Shaping a minibinder against Immunity protein 50

The target is Immunity protein 50 of a polymorphic toxin system from Streptosporangiaceae: MSNDETRTVRLTVEVADCGIAGLQDKELDGYADTPAQSVGFIEVEKGCVTLHITHQWGPADFAVTIADRDPGADLATYEDIVEIGYVSMSGEVEMSGFTFDEAVMHPLPPLPAGPGTYRIRYHVKDMDWEGARDGGVDNHYLQIWPAPLEDPVVVKATSDMSEYFLDRENFKRARGL

The starting design is a 66-residue minibinder: GDEVEVFFLEEENKVKIIVKMSDGREKSFEFNLDPDDDDNEIHLVISEEQNTLFVIFQGKLRFFKL

This is the structural model for those sequences.
């Protein structure tokens, strides 16, 4: 029964001034005209993910688990946890931060079901951090596994910054009504 | 070097970026402009080593292969 394969990689992205990292399908075609979905610290368009991190600039440490099925949330370690659906056109994704000088693209292990629909669970701790971080503490943890698309879910939200992003996101979503 | 032009197509709710490369190639990219978001600043950089255009607009990070 258990032919599950779980791959966890660790990487550091450089982030400048915007507090944003990204994850994107390698075959994104240059159009992103589908409506975005968001929940707390994560926004998703077809093939494209935007992640808000704990700080505005400097290195951001990530752990990323690519799994065949839901690996379970790490409720004990992280303060804020959200889930959202993601569509991959190729099954091959990469991560980057944004800098004004150089950016480094970090390929992730191949997504186990290739092109298709996935669930992303984004875990964050120390989101109420008041300054830039100098050192690598694993504050950011992503889990990605094949799943049908489902509505975004807040699994855990304890930080003040979590309340801010959830309120802003809900406020933005209500404007078009 | 490469030349970048940005067009805000507000009637169509899109941003268009044209990259004119030094070898004569030209690539264009379009993405959504959310009319309900009043943040209209765009941040972009080209990594020649990665042959990639990085863009932040309205809180979203996108990477475009050149």
């Amino acid at each position: 029964m258990s032919n599950d394969e779980t791959r966890t990689v660790r990487l550091t992205v450089e982030v400048a001034d915007c507090g944003i990292a990204g994850l994107q399908d390698k075959e994104l075609d240059g159009y992103a005209d589908t409506p975005a979905q968001s929940v707390g610290f994560i926004e998703v368009e077809k093939g494209c993910v935007t992640l808000h991190i704990t700080h505005q600039w400097g290195p951001a440490d990530f752990a990323v688990t690519i799994a065949d099925r839901d690996p379970g949330a790490d409720l004990a370690t992280y303060e804020d946890i959200v889930e959202i659906g993601y569509v991959s056109m190729s099954g091959e994704v990469e991560m980057s931060g944004f800098t004004f000088d150089e950016a480094v693209m970090h390929p992730l292990p191949p997504l186990p079901a290739g092109p298709g629909t996935y669930r992303i669970r984004y875990h964050v701790k120390d989101m109420d951090w008041e300054g830039a971080r100098d050192g690598g503490v694993d504050n950011h943890y992503l889990q990605i596994w094949p799943a049908p698309l489902e509505d975004p879910v807040v699994v855990k939200a304890t930080s003040d910054m979590s309340e801010y992003f959830l309120d802003r996101e809900n406020f933005k979503r209500a404007r078009g009504l | 070097g490469d030349e970048v032009e940005v067009f805000f197509l507000e009637e169509e709710n899109k941003v268009k970026i044209i990259v004119k490369m030094s070898d004569g190639r030209e690539k264009s990219f379009e993405f959504n402009l959310d009319p309900d978001d009043d943040d209209n600043e765009i941040h972009l950089v080209i990594s020649e080593e990665q042959n990639t255009l990085f863009v932040i607009f309205q809180g979203k990070l996108r990477f475009f292969k050149l």

The site spans target strands around Ile20 to Gln24, Glu43 to Thr50 and Glu94 to Gly97, plus loops bearing Asp17, Tyr31, Phe98 and Met105. The binder meets it mainly with its fourth, fifth and sixth strands. All structures and binding outcomes here are computer predictions, not measurements. Each trial alters the best design so far and is compared with it, and replacements always name binder residues.

1. What does Phe63Trp do? Phe63, in the sixth strand, lies against target Gly22, Gln24, Met95, Ser96 and Met105, with a backbone hydrogen bond to Gln24. Computed binding goes up sharply, and the replacement is kept. Tryptophan retains those contacts, adds target Leu23 and Glu94, and hydrogen-bonds to Glu94. Its larger ring probably fills the site better, while offering an NH donor that phenylalanine lacks.

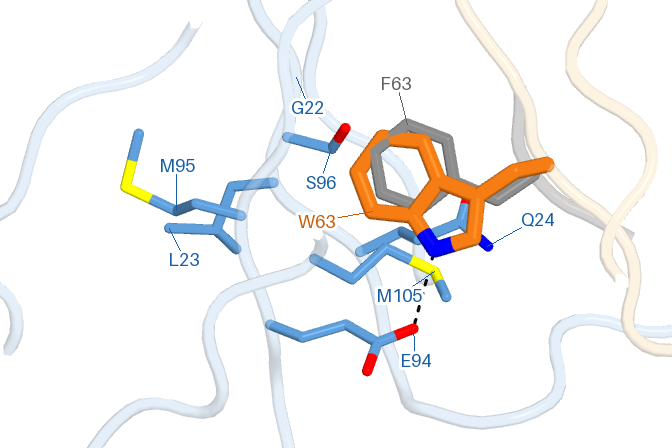
Phe63Trp beside target Gly22 to Gln24, Glu94 to Ser96 and Met105, with the old side chain gray, the new one orange and target residues blue. In every panel, a dashed line is a polar contact in that particular model; the description keeps to bonds found in a majority of the models.

2. How do Gln50Arg and Gln58Asn fare together? Both sit in loops, Gln50 against target Met105 and Gln58 making a backbone hydrogen bond to target Arg175. The pair comes out behind in the prediction. Arg50 still meets Met105, but Asn58 only grazes Arg175, and binder Lys14 and Lys65 lose some packing. Either replacement could be responsible.

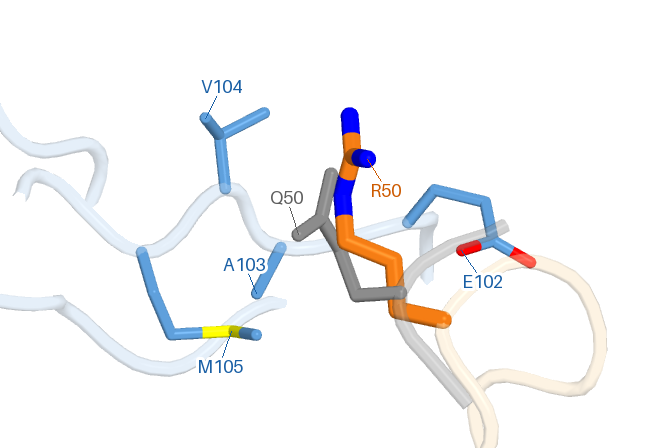
Gln50Arg with target Glu102 to Met105.

3. What follows from Phe31Tyr with Lys65Val? Phe31, in the third strand, has no lasting target contact, while Lys65, in the sixth, forms a salt bridge with target Glu94 and touches Met105. Computed binding goes down. The new tyrosine hardly reaches the target, valine loses both of lysine's contacts, and binder Leu61 loses its backbone hydrogen bond to target Thr50. The missing salt bridge is a plausible cause, though it is not isolated.

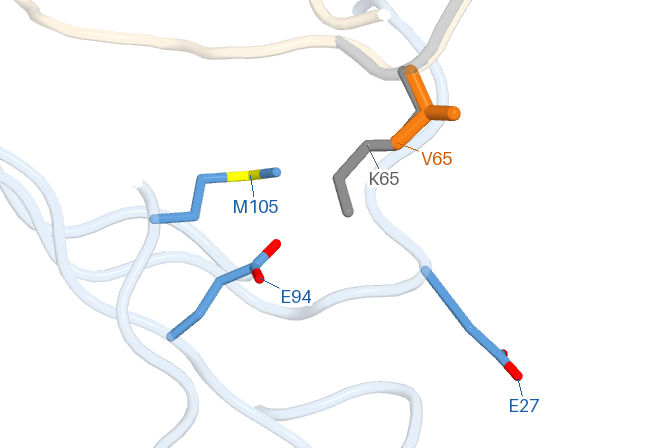
Lys65Val with target Glu27, Glu94 and Met105.

4. What about Ile56Leu with Lys60Gln? Ile56, in the fifth strand, touches target Cys18 and Phe98. Lys60, in the sixth, lies along target Glu43 and Glu45, forming a salt bridge with Glu43. Computed binding holds about level, so neither is kept. Leucine adds target Ile20, while glutamine only brushes the glutamates. A gain may offset a loss, or both may matter little.

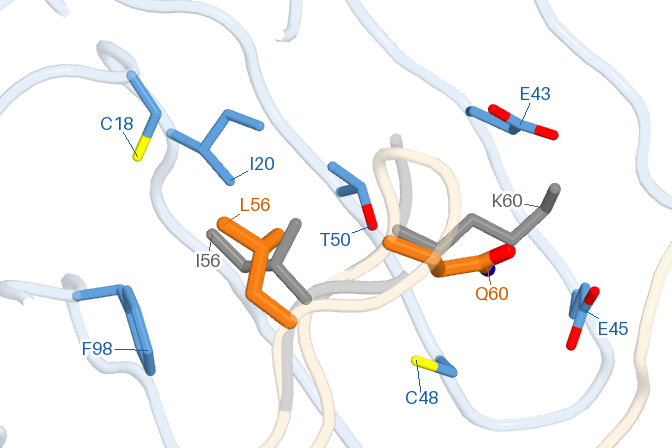
Lys60Gln and Ile56Leu with target Cys18, Ile20, Glu43, Glu45 and Phe98.

5. Where do Val45Lys and Trp63Phe lead? Val45, in the fourth strand, rests on target Phe98 and Phe100, and Trp63 has its broad packing and hydrogen bond to target Glu94. The design falls behind in the prediction. Lys45 still touches both rings, but Phe63 loses target Leu23 and the bond to Glu94. Trial 1 suggests that removing tryptophan is costly, leaving lysine's own effect uncertain.

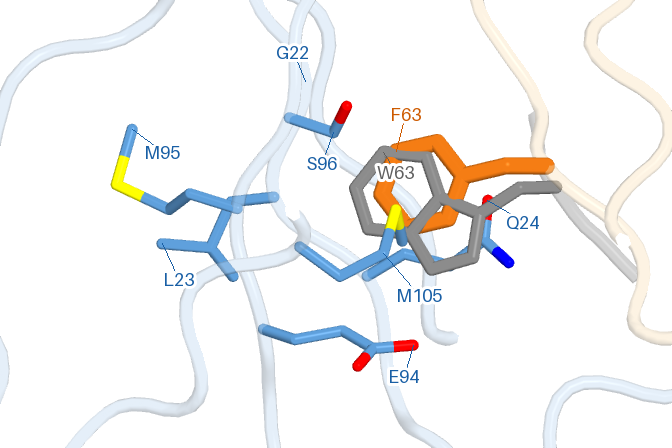
Trp63Phe with target Gly22 to Gln24, Glu94 to Ser96 and Met105.

6. How does the design respond to His43Lys and Gln50Glu? His43, in the fourth strand, leans on target Phe98, and Gln50 on target Met105. Computed binding goes up, and both are carried forward. Lys43 keeps Phe98 and adds a salt bridge to target Asp17, while Glu50 stays against Met105. Lysine suits this spot, with a greasy stem for the ring and a charged tip for the acid, although the pair does not establish which replacement helps.

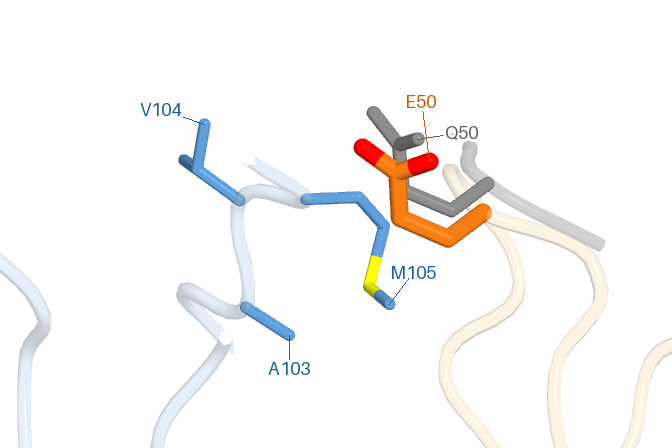
Gln50Glu with target Ala103, Val104 and Met105.

7. What happens with Lys60Ile alone? In the best design so far, Lys60 rests against target Glu45. Computed binding drops steeply. No reliable bound arrangement emerges, so there are no new contacts to explain the result.

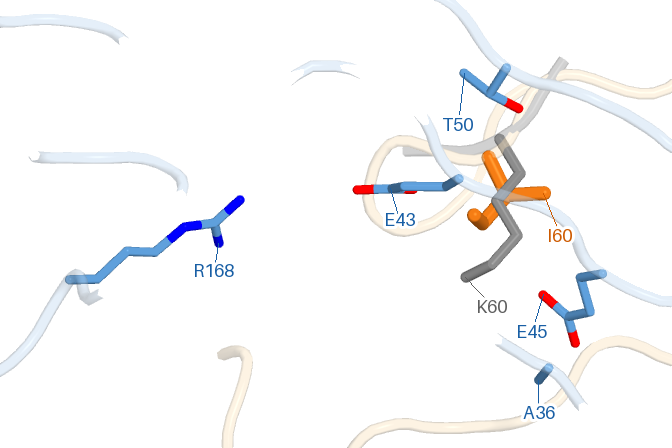
Lys60Ile with target Glu43, Glu45 and Thr50.

8. And Lys60Arg, at that same contact with target Glu45? The prediction is essentially unchanged, and lysine stays. Arginine forms a salt bridge with target Glu43 instead, and binder Asp37 and Gln58 pick up bonds to target Arg175. A long, positive side chain suits these acidic neighbours, but the added bonds bring no clear advantage.

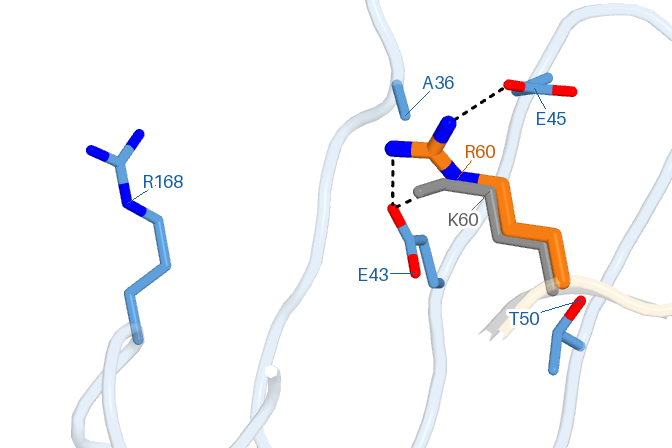
Lys60Arg with target Glu43, Glu45 and Thr50.

9. What comes of Lys14Tyr with Lys60Thr? Lys14, in the second strand, touches target Tyr31, and Lys60 touches target Glu45. This pair comes out far behind in the prediction, which finds no dependable placement for the binder. Threonine branches near the backbone like the isoleucine of trial 7, so the two may share a difficulty alongside binder Ile56, but Tyr14 could also be responsible.

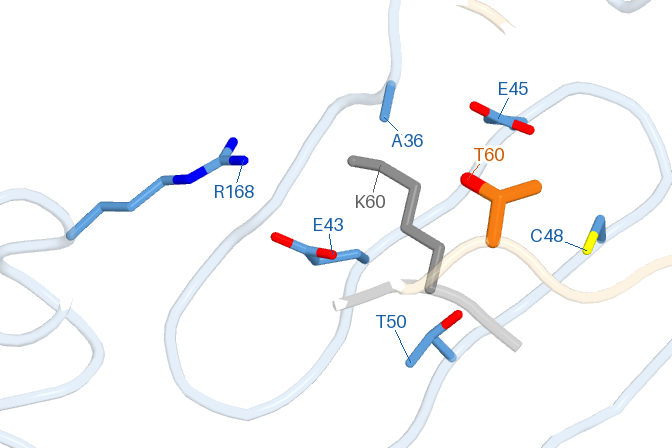
Lys60Thr, laid onto the earlier design's pose, with target Glu43, Glu45, Cys48 and Thr50.

10. What is the effect of Asn32Gln with Glu50Phe? Asn32, in the third strand, hydrogen-bonds to the backbone of target Ala32 and Thr34, while Glu50 meets target Met105. Computed binding goes down a long way. Gln32 makes no lasting contact, whereas Phe50 covers target Val104 as well as Met105. Glutamine's extra carbon may misplace its amide, but a cost from the bulky ring cannot be excluded.

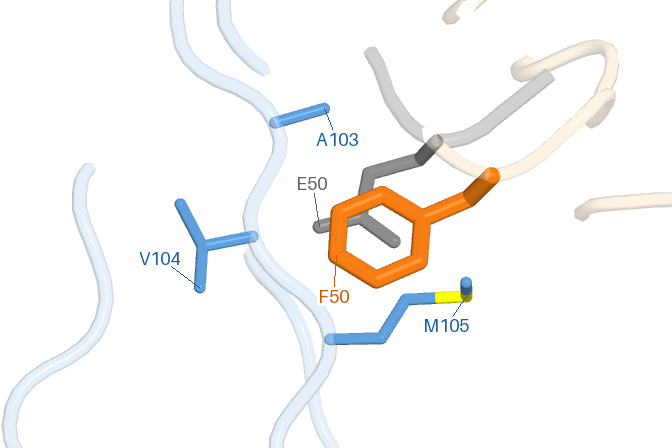
Glu50Phe with target Ala103, Val104 and Met105.

11. How does Lys43Pro fare? Lys43 pairs with target Asp17 and lies on Phe98. The variant lands far behind in the prediction. Proline keeps Phe98 but loses the salt bridge, and binder Lys65 loses its own to target Glu94. Lacking a backbone NH, proline probably also disturbs the strand, so charge may be only part of the cost.

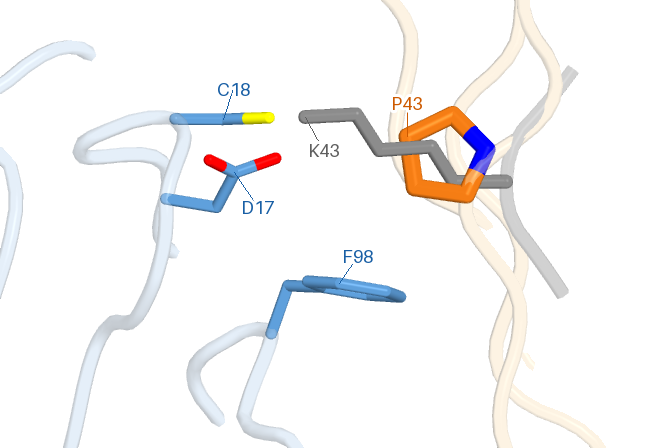
Lys43Pro with target Asp17, Cys18 and Phe98.

12. What do Glu30Val and Trp63Phe do together? Glu30, in the third strand, touches target Tyr31, and Trp63 spans the patch from target Gly22 to Glu94. Computed binding declines. Val30 gains backbone hydrogen bonds with target Gly30 and Tyr31, but Phe63 gives up target Leu23 and Glu94. As in trial 5, losing tryptophan is the likely reason.

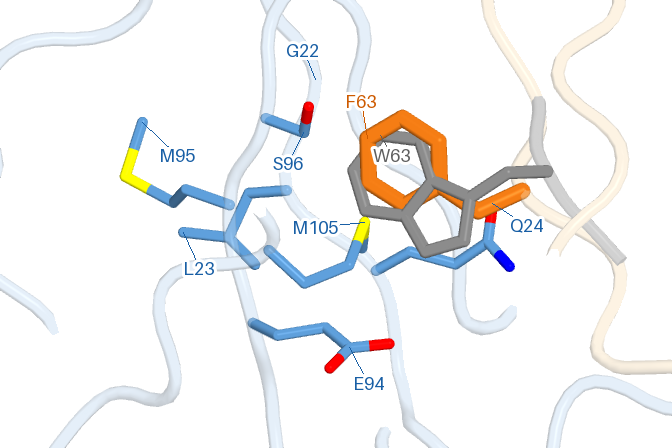
Trp63Phe with target Gly22 to Gln24, Glu94 to Ser96 and Met105.

13. What results from Ser47Met with Glu50Ala? Ser47, in the fourth strand, just grazes target Ala103, and Glu50 rests on target Met105. The prediction ends about even, and neither is kept. Methionine reaches target Thr99, Phe100, Asp101 and Ala103, while alanine nearly lets go of Met105. These shifts may cancel, or this edge of the site may contribute little.

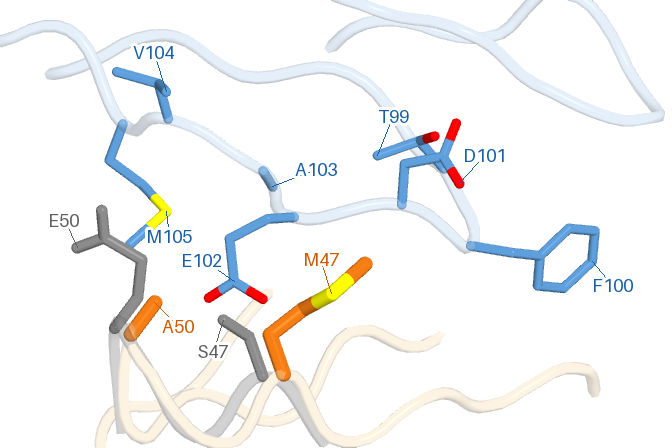
Ser47Met and Glu50Ala with target Thr99 to Met105.

14. How do Glu50Gln and Ile56Leu combine? Glu50 touches target Met105, and Ile56 touches target Cys18 and Phe98. Computed binding stays much the same, so the best design so far stands. Gln50 keeps Met105, and Leu56 trades Cys18 for target Ile20. With trial 13, this suggests that the charge at position 50 matters little, pointing toward Lys43 as the source of the gain in trial 6.

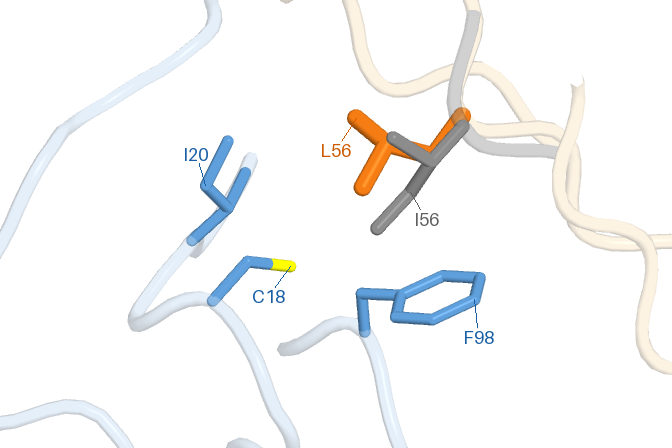
Ile56Leu with target Cys18, Ile20 and Phe98.

15. What about Ile56Leu with Lys60Ile? Ile56 lies on target Cys18 and Phe98, and Lys60 on target Glu45. The pair comes out ahead in the prediction, and both are kept. Leu56 meets target Ile20 and Phe98, while Ile60 lies against target Glu43 and Glu45, presumably along their carbon stems. Leu56 is the only difference from trial 7, yet it brought no net gain in trials 4 and 14. The replacements seem to depend on each other, perhaps because leucine's shape lets the neighbouring strand settle, though the contacts do not establish why.

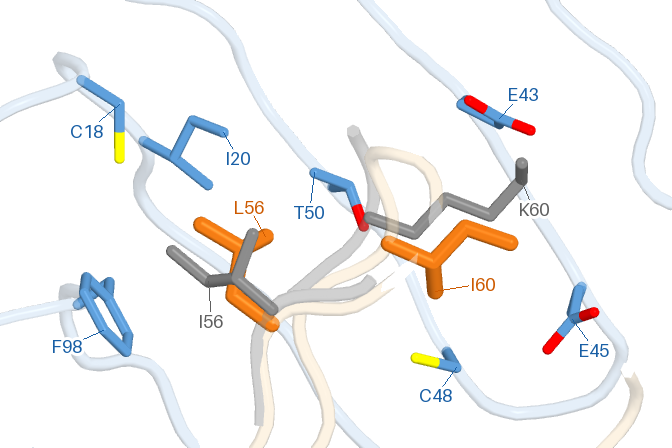
Lys60Ile and Ile56Leu with target Cys18, Ile20, Glu43, Glu45 and Phe98.

The best design overall carries His43Lys, Gln50Glu, Ile56Leu, Lys60Ile and Phe63Trp. It has a confidently modelled interface and far better predicted binding than the start: GDEVEVFFLEEENKVKIIVKMSDGREKSFEFNLDPDDDDNEIKLVISEEENTLFVLFQGILRWFKL

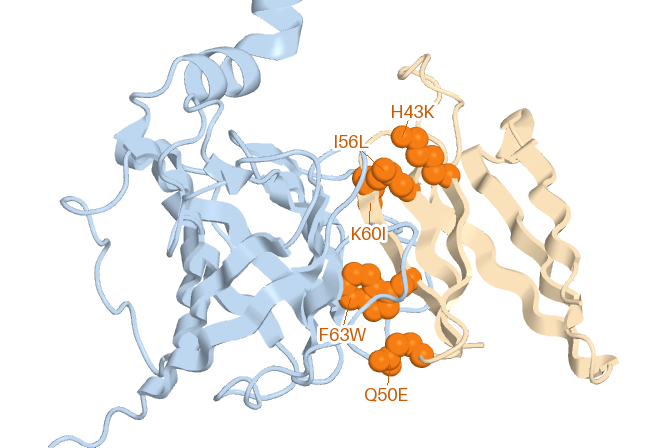
The final complex, with the target pale blue, the binder pale orange and side chains that differ from the start as orange spheres.

The predictions favor a binder whose sixth strand hydrogen-bonds through its backbone to target Gln24 and Thr50. The clearest preference is tryptophan at binder position 63, packing broadly and bonding to target Glu94. Binder Val45, Leu56 and Leu61 supply hydrophobic cover around target Phe98. Positive side chains at binder positions 43, 62 and 65 meet target Asp17, Glu45 and Glu94 respectively, though Arg62 is never varied. Position 60 accepts lysine or arginine beside Ile56, and does best as isoleucine paired with Leu56. Position 50 appears to tolerate glutamate, glutamine or alanine.

The predictions argue against proline at 43, phenylalanine at 63, and Ile60 without Leu56. More tentatively, since the evidence comes from paired replacements, they discourage arginine or phenylalanine at 50, threonine at 60, and giving up Asn32 or Lys65.